Engineer: What surface does this minibinder cover on its target, an ESX-1 secretion-associated protein from Dietzia?

Target sequence: MTDGAIDVHVDGLRELGTGLTTLADTLGGALEAVDGLPIDAVAPVVGPVGADFMSALMAATARHREVLAGLARVTDAAGELVLETTRLFEESDAAGARAIGTAGTDLTERWV

Starting binder: SKKEPIDLLFQIAEVNGMDPDEFEEQVKGYLRDEIDDEDELDELLKYVDKKMKKFRKKYKKANN

Backbone model:
């Protein structure tokens, strides 16, 4: 049905999809850690003397959250794409000799 | 004591991956402005130095 090179690519894609799912979970945990930071507890203690300092801390928190949220979005989308591609390979392997063996390039062009 | 708020500030800096040199300057500037008692200030600055050693180690590991 397909040659051994296609089978290796399917196993590689599945491993990548699983890795992306794990990374997305890790990024979710990192977002939770940022969201759990004790900004409300620290702000009263720092008071008006530390306003510039609190502003710097809040800016750093916002920047870090933005980076994590962006990575989580991209990772989630990439994981979904990889797992769908894996499913299409498995479906095509059952259906016969389509040129799915070059799927990385061909599949991308079919979706555009 | 004032060490507990300092611990919270380090938690924030560590989670956010703040640049250690910038964070150190900012937290020490804050303490110099907030703490009038020079003996207490000296004690807290030494505590910050101790915590900075751990923070720099974590920061270097995370960025290497």
């Amino acid at each position: 049905m397909t040659d051994g090179a296609i089978d290796v690519h399917v196993d590689g894609l599945r491993e990548l999809g699983t890795g992306l799912t794990t990374l997305a979970d890790t990024l979710g945990g990192a977002l939770e850690a940022v969201d759990g930071l004790p900004i409300d507890a620290v702000a009263p203690v720092v008071g008006p003397v530390g306003a510039d300092f609190m502003s710097a801390l809040m800016a750093a928190t916002a920047r870090h959250r933005e980076v994590l949220a962006g990575l989580a979005r991209v990772t989630d989308a990439a994981g979904e794409l990889v797992l769908e591609t894996t499913r299409l390979f498995e479906e095509s392997d059952a259906a016969g000799a389509r040129a799915i063996g070059t799927a990385g390039t061909d599949l991308t062009e079919r979706w555009v | 004591s004032k060490k507990e708020p300092i611990d919270l500030l380090f938690q924030i800096a560590e989670v956010n991956g703040m640049d250690p040199d910038e964070f150190e300057e900012q937290v020490k500037g804050y303490l110099r402005d907030e703490i009038d008692d020079e003996d207490e200030l000296d004690e807290l600055l030494k505590y910050v130095d101790k915590k900075m050693k751990k923070f720099r180690k974590k920061y270097k590991k995370a960025n290497n």

Analyst: A largely hydrophobic, mostly helical face. Binder helix 1 lies against target residues between Ala33 and Val45 and reaches Thr61 and His64, while helix 2 covers Val46, Gly50 and Phe53. All structures and binding effects here are computed, not measured.

Engineer: Binder Asn16, in helix 1, hydrogen-bonds to target Thr61 and rests against it and His64. Is asparagine 16 to leucine worth synthesizing for tighter binding?

Analyst: No, it is predicted to bind worse, so the starting design stays. No reliable bound arrangement emerges. Leucine is similar in size but cannot make that hydrogen bond, which may explain the loss.

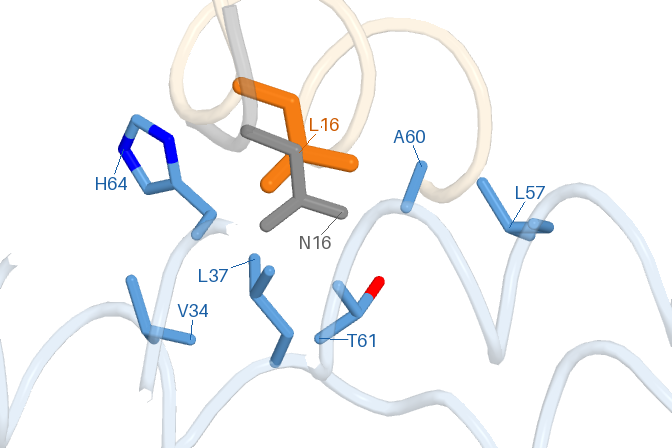
Asparagine 16 to leucine, with the old side chain gray, the new one orange and target residues, including Thr61 and His64, blue. The close-ups each come from a single predicted structure, whose polar contacts are dashed; a bond that most other predictions lack is treated as absent in the text.

Engineer: Pro5, in binder helix 1, touches target Val45. Is proline 5 to tryptophan likely to strengthen binding?

Analyst: No, the prediction is weaker binding, with the binder's placement uncertain. Tryptophan's large ring system may not fit where compact proline does.

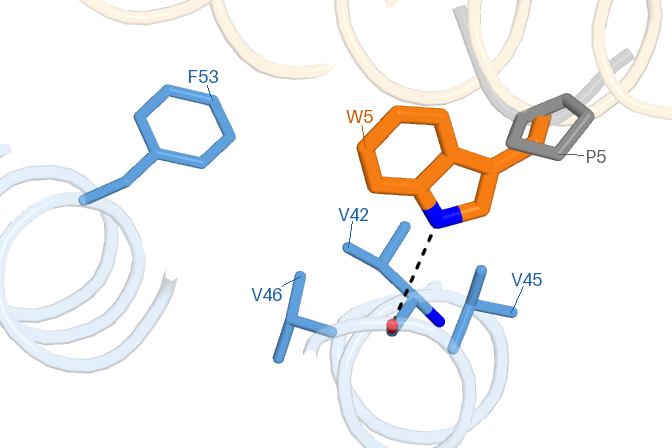
Proline 5 to tryptophan, near target Val42, Val45, Val46 and Phe53.

Engineer: Binder Glu34, in helix 2, only grazes target Val49. What would you anticipate from glutamate 34 to lysine?

Analyst: A decline in predicted binding, with no dependable pose. The replacement reverses the charge while keeping a long side chain, but so faint a contact does not explain the result.

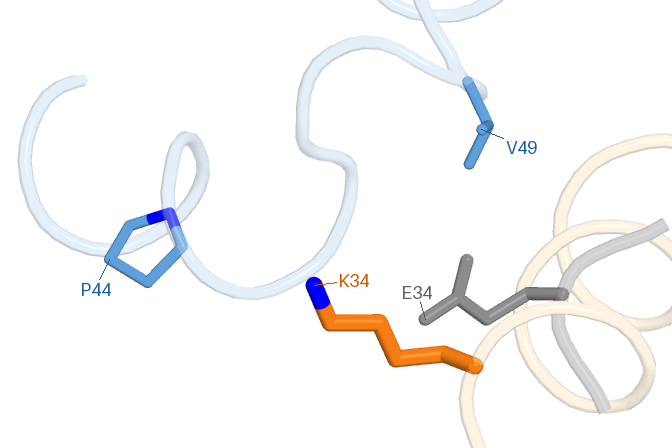
Glutamate 34 to lysine, with target Pro44 and Val49.

Engineer: Tyr30, in binder helix 2, lies against target Val46, Gly50 and Phe53. Does tyrosine 30 to isoleucine leave affinity intact?

Analyst: No, predicted affinity drops, and the complex becomes uncertain. A shorter, branched side chain probably cannot cover this patch as a flat ring does.

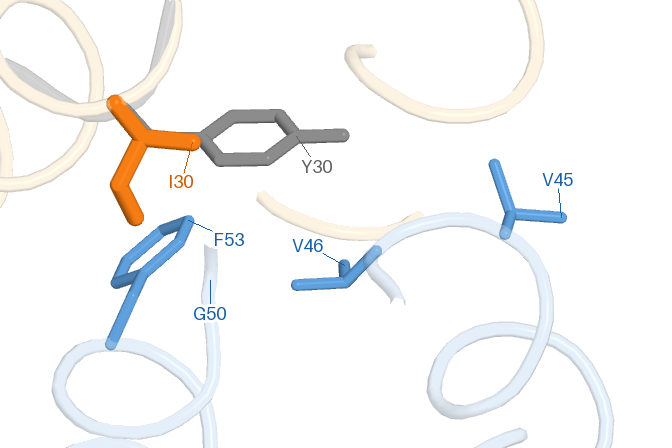
Tyrosine 30 to isoleucine, overlaid on the earlier design's pose, with target Val46, Gly50 and Phe53.

Engineer: Binder Gly17, in the loop after helix 1, has no consistent target contact. Which direction does binding move with glycine 17 to glutamine?

Analyst: Sharply upward in the predictions, making this the best design so far. Gln17 rests against target His64, and binder Tyr30 gains contact with target Val49. Adding a side chain where there was none seems to extend the interface, and may settle the whole binder.

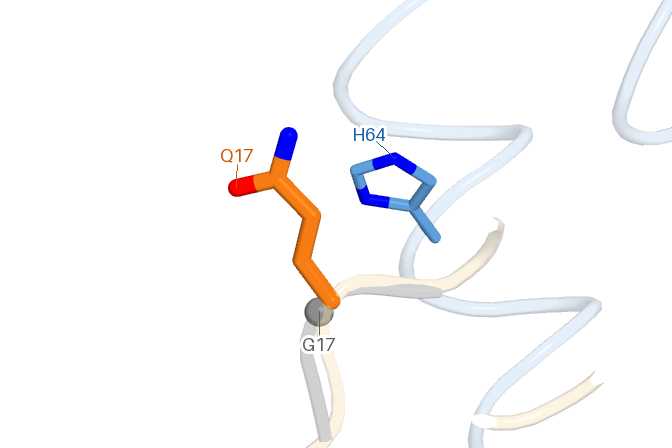
Glycine 17 to glutamine, beside target His64.

Engineer: Gln17 carries forward, then. Binder Gln26, in helix 2, touches target Phe53. True or false: glutamine 26 to leucine would cost some binding.

Analyst: True, computed binding falls. Leu26 keeps Phe53 and adds target Ala56, but binder Tyr30 loses target Val49. The local gain may come at the expense of how helix 2 sits.

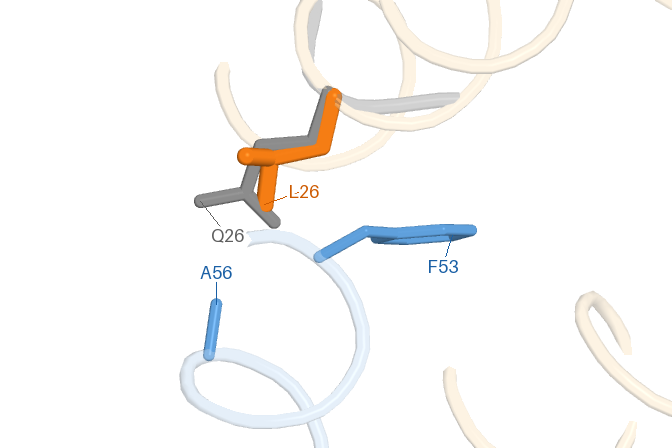
Glutamine 26 to leucine, with target Phe53 and Ala56.

Engineer: At that same contact with target Phe53, is glutamine 26 to valine worth making?

Analyst: No, it is expected to bind far worse than the best design so far, and it has no trustworthy pose. Both hydrophobic replacements lose, suggesting that glutamine's reach or polar tip matters. Valine also suits helices poorly.

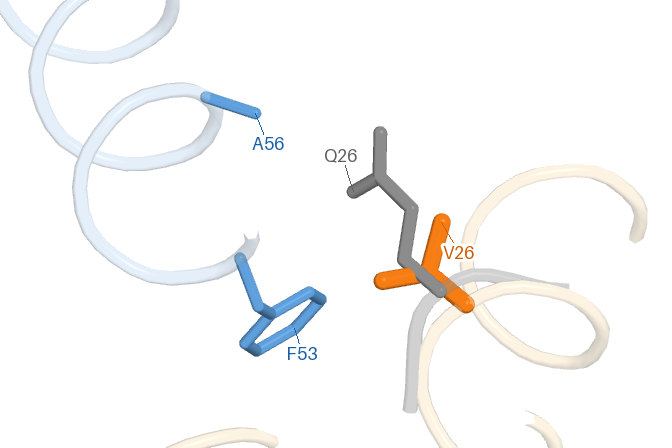
Glutamine 26 to valine, with target Phe53 and Ala56.

Engineer: Back to binder Glu34 and its faint contact with target Val49. Is glutamate 34 to tyrosine likely to tighten binding?

Analyst: No, it is predicted to weaken it. Tyr34 does settle against Val49, but binder Tyr30 loses that residue and binder Asn16 loses target Ala60. As with lysine, a large side chain may be hard to accommodate here.

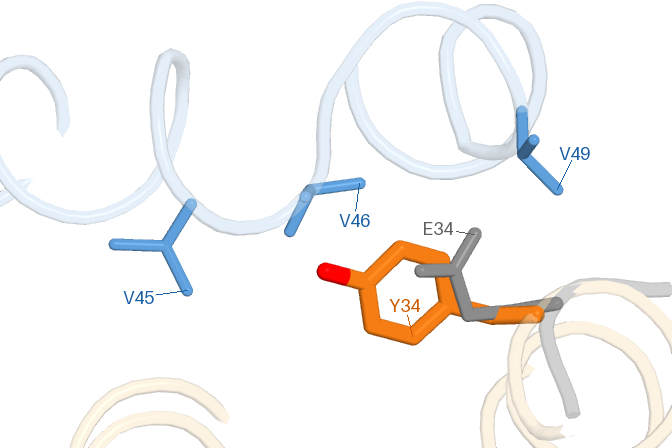
Glutamate 34 to tyrosine, near target Val45, Val46 and Val49.

Engineer: Ile12, in binder helix 1, now nestles among target Leu37, Ile39, Val42 and Leu57. What would you expect from isoleucine 12 to valine?

Analyst: A steep decline in modelled binding, with no convincing placement. Valine is just one carbon smaller, so this hydrophobic hollow apparently needs to be filled closely.

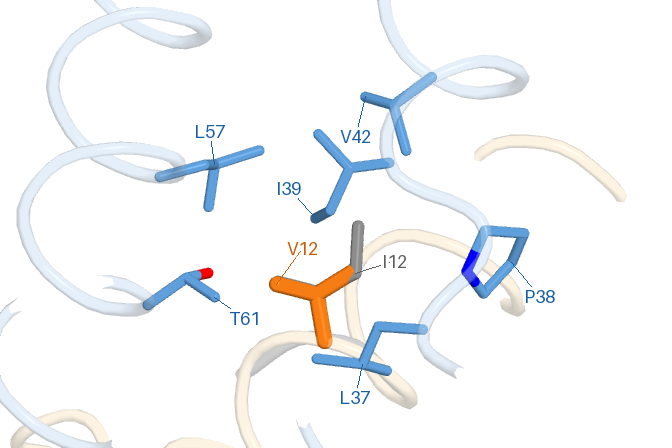
Isoleucine 12 to valine, among target Leu37, Ile39, Val42 and Leu57.

Engineer: Binder Asp33, in helix 2, just brushes target Val49. Does affinity survive aspartate 33 to threonine?

Analyst: No, predicted affinity drops heavily. Thr33 makes fuller contact with Val49, while binder Tyr30 loses its own. Threonine branches next to the backbone, which may disturb the helix, and the lost charge could also matter.

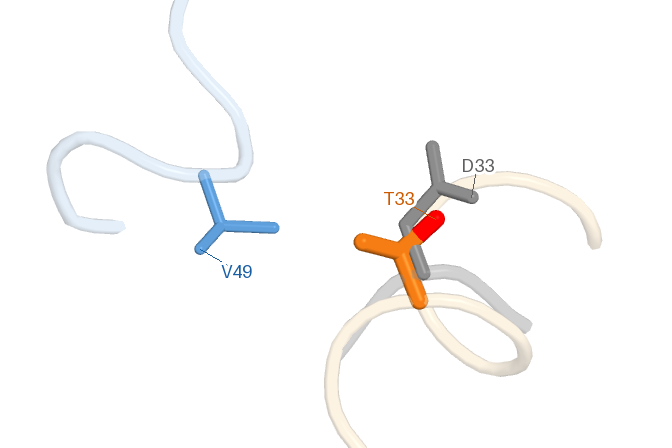
Aspartate 33 to threonine, beside target Val49.

Engineer: From the same glancing contact with target Val49, which way does aspartate 33 to valine move binding?

Analyst: Far downward, by prediction, leaving the bound arrangement unresolved. Valine and threonine are both uncharged and similarly branched, so either explanation remains possible.

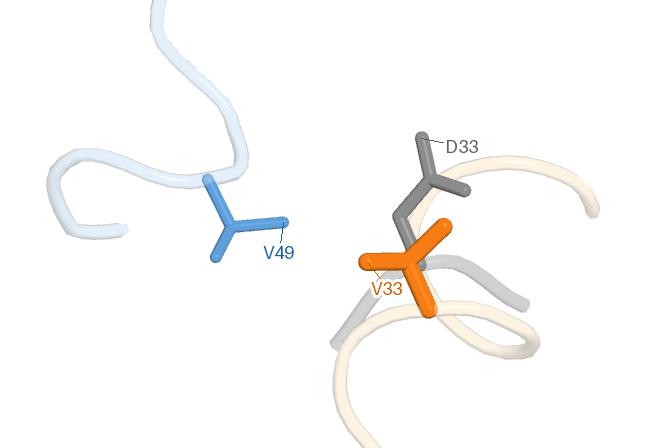
Aspartate 33 to valine, beside target Val49.

Engineer: Val15, in binder helix 1, touches target Ala33, Val34 and Leu37, and its backbone hydrogen-bonds to His64. True or false: valine 15 to alanine would sacrifice binding.

Analyst: True, the predicted loss is large, and no clear pose remains. Alanine has the same backbone, so the likelier cause is lost hydrophobic contact from valine's two methyl groups.

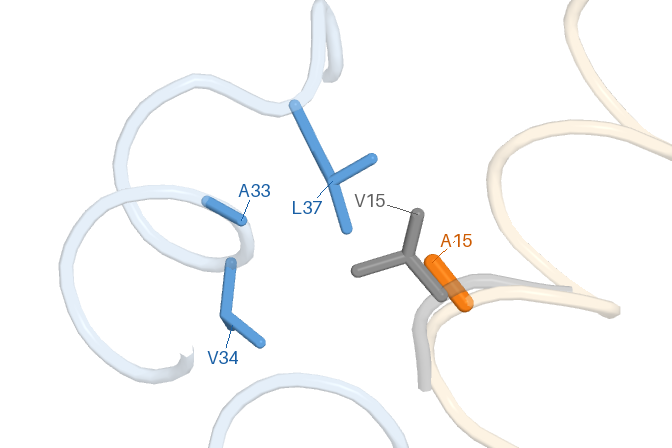
Valine 15 to alanine, with target Ala33, Val34 and Leu37.

Engineer: Binder Leu8, in helix 1, leans on target Pro38 and Val42. Does leucine 8 to phenylalanine merit synthesis?

Analyst: No, its computed binding is far worse, and its position on the target is uncertain. Phenylalanine is hydrophobic too, but its rigid ring is probably too bulky for this spot.

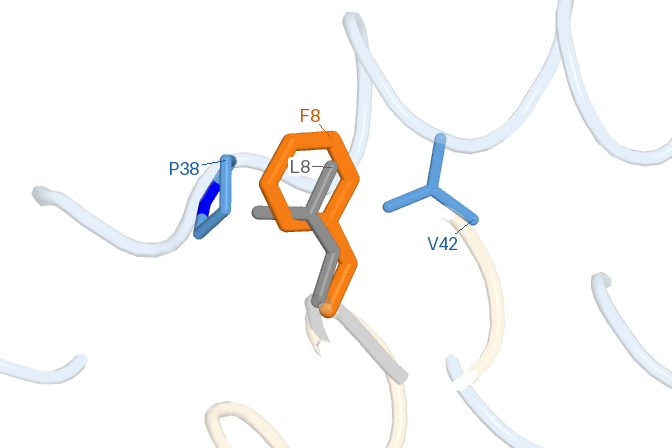
Leucine 8 to phenylalanine, with target Pro38 and Val42.

Engineer: Binder Tyr30 now spans target Val46, Val49, Gly50 and Phe53. Is tyrosine 30 to leucine likely to strengthen binding?

Analyst: No, it is expected to weaken it greatly, with no reliable complex. Together with isoleucine, this suggests that hydrophobicity alone cannot stand in for the ring's broad face.

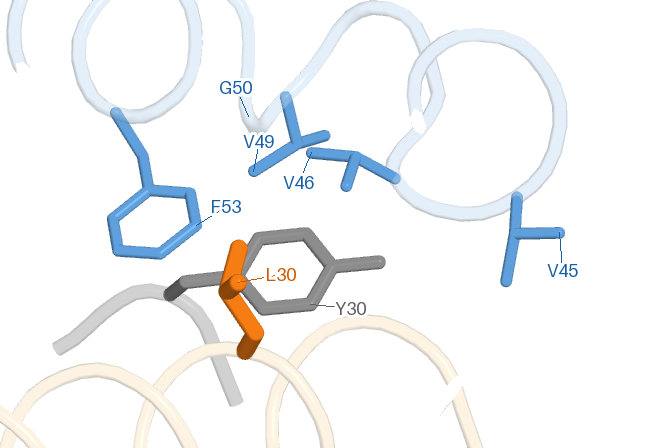
Tyrosine 30 to leucine, with target Val46, Val49, Gly50 and Phe53.

Engineer: Binder Glu34 still only skims target Val49. What do you anticipate from glutamate 34 to alanine?

Analyst: An improvement in predicted binding, so this becomes the best design so far. Ala34 hardly touches Val49 either, so its own contacts do not explain the gain. Since lysine and tyrosine both lose, a small, helix-favoring residue may steady helix 2 without crowding its neighbors.

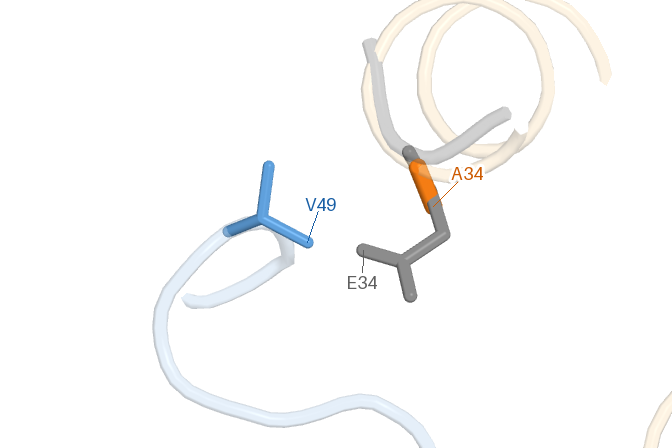
Glutamate 34 to alanine, beside target Val49.

Engineer: With Gln17 and Ala34 in place, binder Tyr30 covers the same patch and also hydrogen-bonds to the backbone of target Val46. Does tyrosine 30 to phenylalanine leave affinity intact?

Analyst: Yes, predicted affinity is about the same, and the best design so far keeps Tyr30. Phe30 lacks the hydrogen bond but still meets target Val46, Val49, Gly50 and Phe53. The ring appears to matter much more than the hydroxyl.

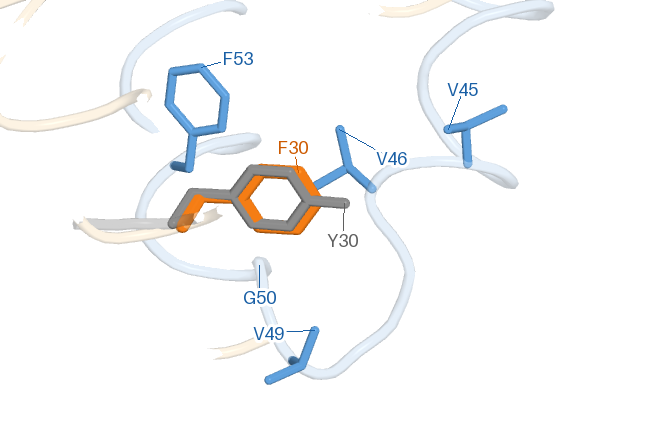
Tyrosine 30 to phenylalanine, with target Val46, Val49, Gly50 and Phe53.

Engineer: Binder Asn16 now touches target Ala60, Thr61 and His64, still hydrogen-bonding to Thr61. Where does binding go with asparagine 16 to aspartate?

Analyst: Steeply downward in the predictions, with no credible pose. Aspartate keeps the shape but adds a charge and loses the side chain's hydrogen-bond donor. Taken with leucine, that points to a need for a neutral, polar amide.

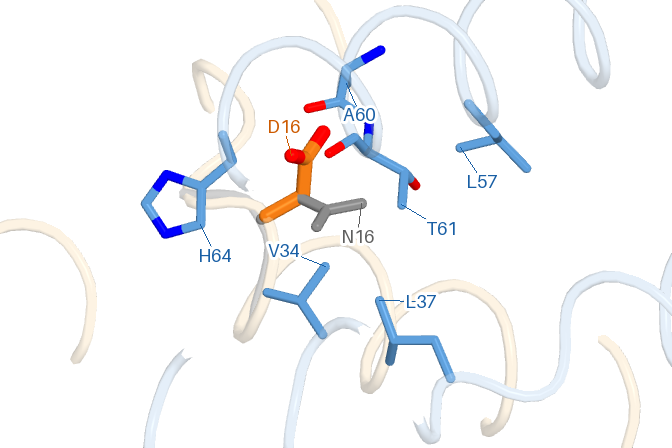
Asparagine 16 to aspartate, overlaid on the earlier design's pose, with target Ala60, Thr61 and His64.

Engineer: Which design ranks highest overall?

Analyst: The one combining glycine 17 to glutamine with glutamate 34 to alanine. It is predicted to bind far better than the start, and its interface is modelled with confidence.

Its sequence: SKKEPIDLLFQIAEVNQMDPDEFEEQVKGYLRDAIDDEDELDELLKYVDKKMKKFRKKYKKANN

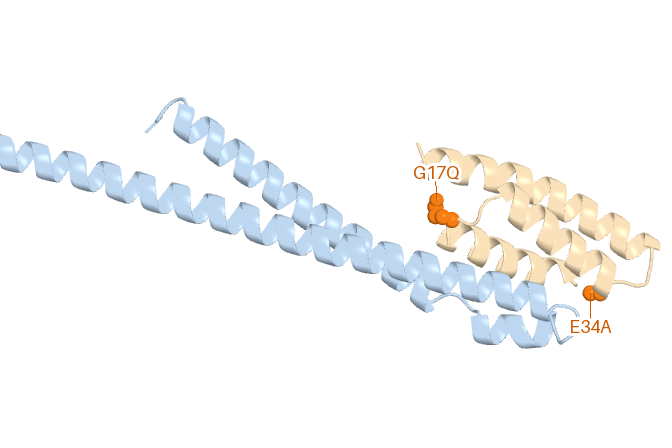
The whole final complex, with the target pale blue, the binder pale orange and the changed side chains, Gln17 and Ala34, as orange spheres.

Engineer: So what does this target want from a binder?

Analyst: The predictions favor closely fitted hydrophobic side chains along binder helix 1: Pro5, Leu8, Ile12 and Val15. Enlarging the first two or trimming the other two is disfavored. Binder Leu9, Phe23 and Val27 also meet target Phe53, and binder Met18 meets target Leu57 and Ala60, though no variant tests them.

Near target Thr61 and His64, the preference is for neutral amides, binder Asn16 and Gln17, with neither leucine nor aspartate at 16. On helix 2, the predictions favor an aromatic ring at 30, glutamine at 26, aspartate at 33 and a small alanine at 34. They argue against aliphatic replacements at 26 or 30, threonine or valine at 33, and lysine or tyrosine at 34. An added contact is not enough: each variant that gains one while binder Tyr30 loses target Val49 is predicted to bind worse.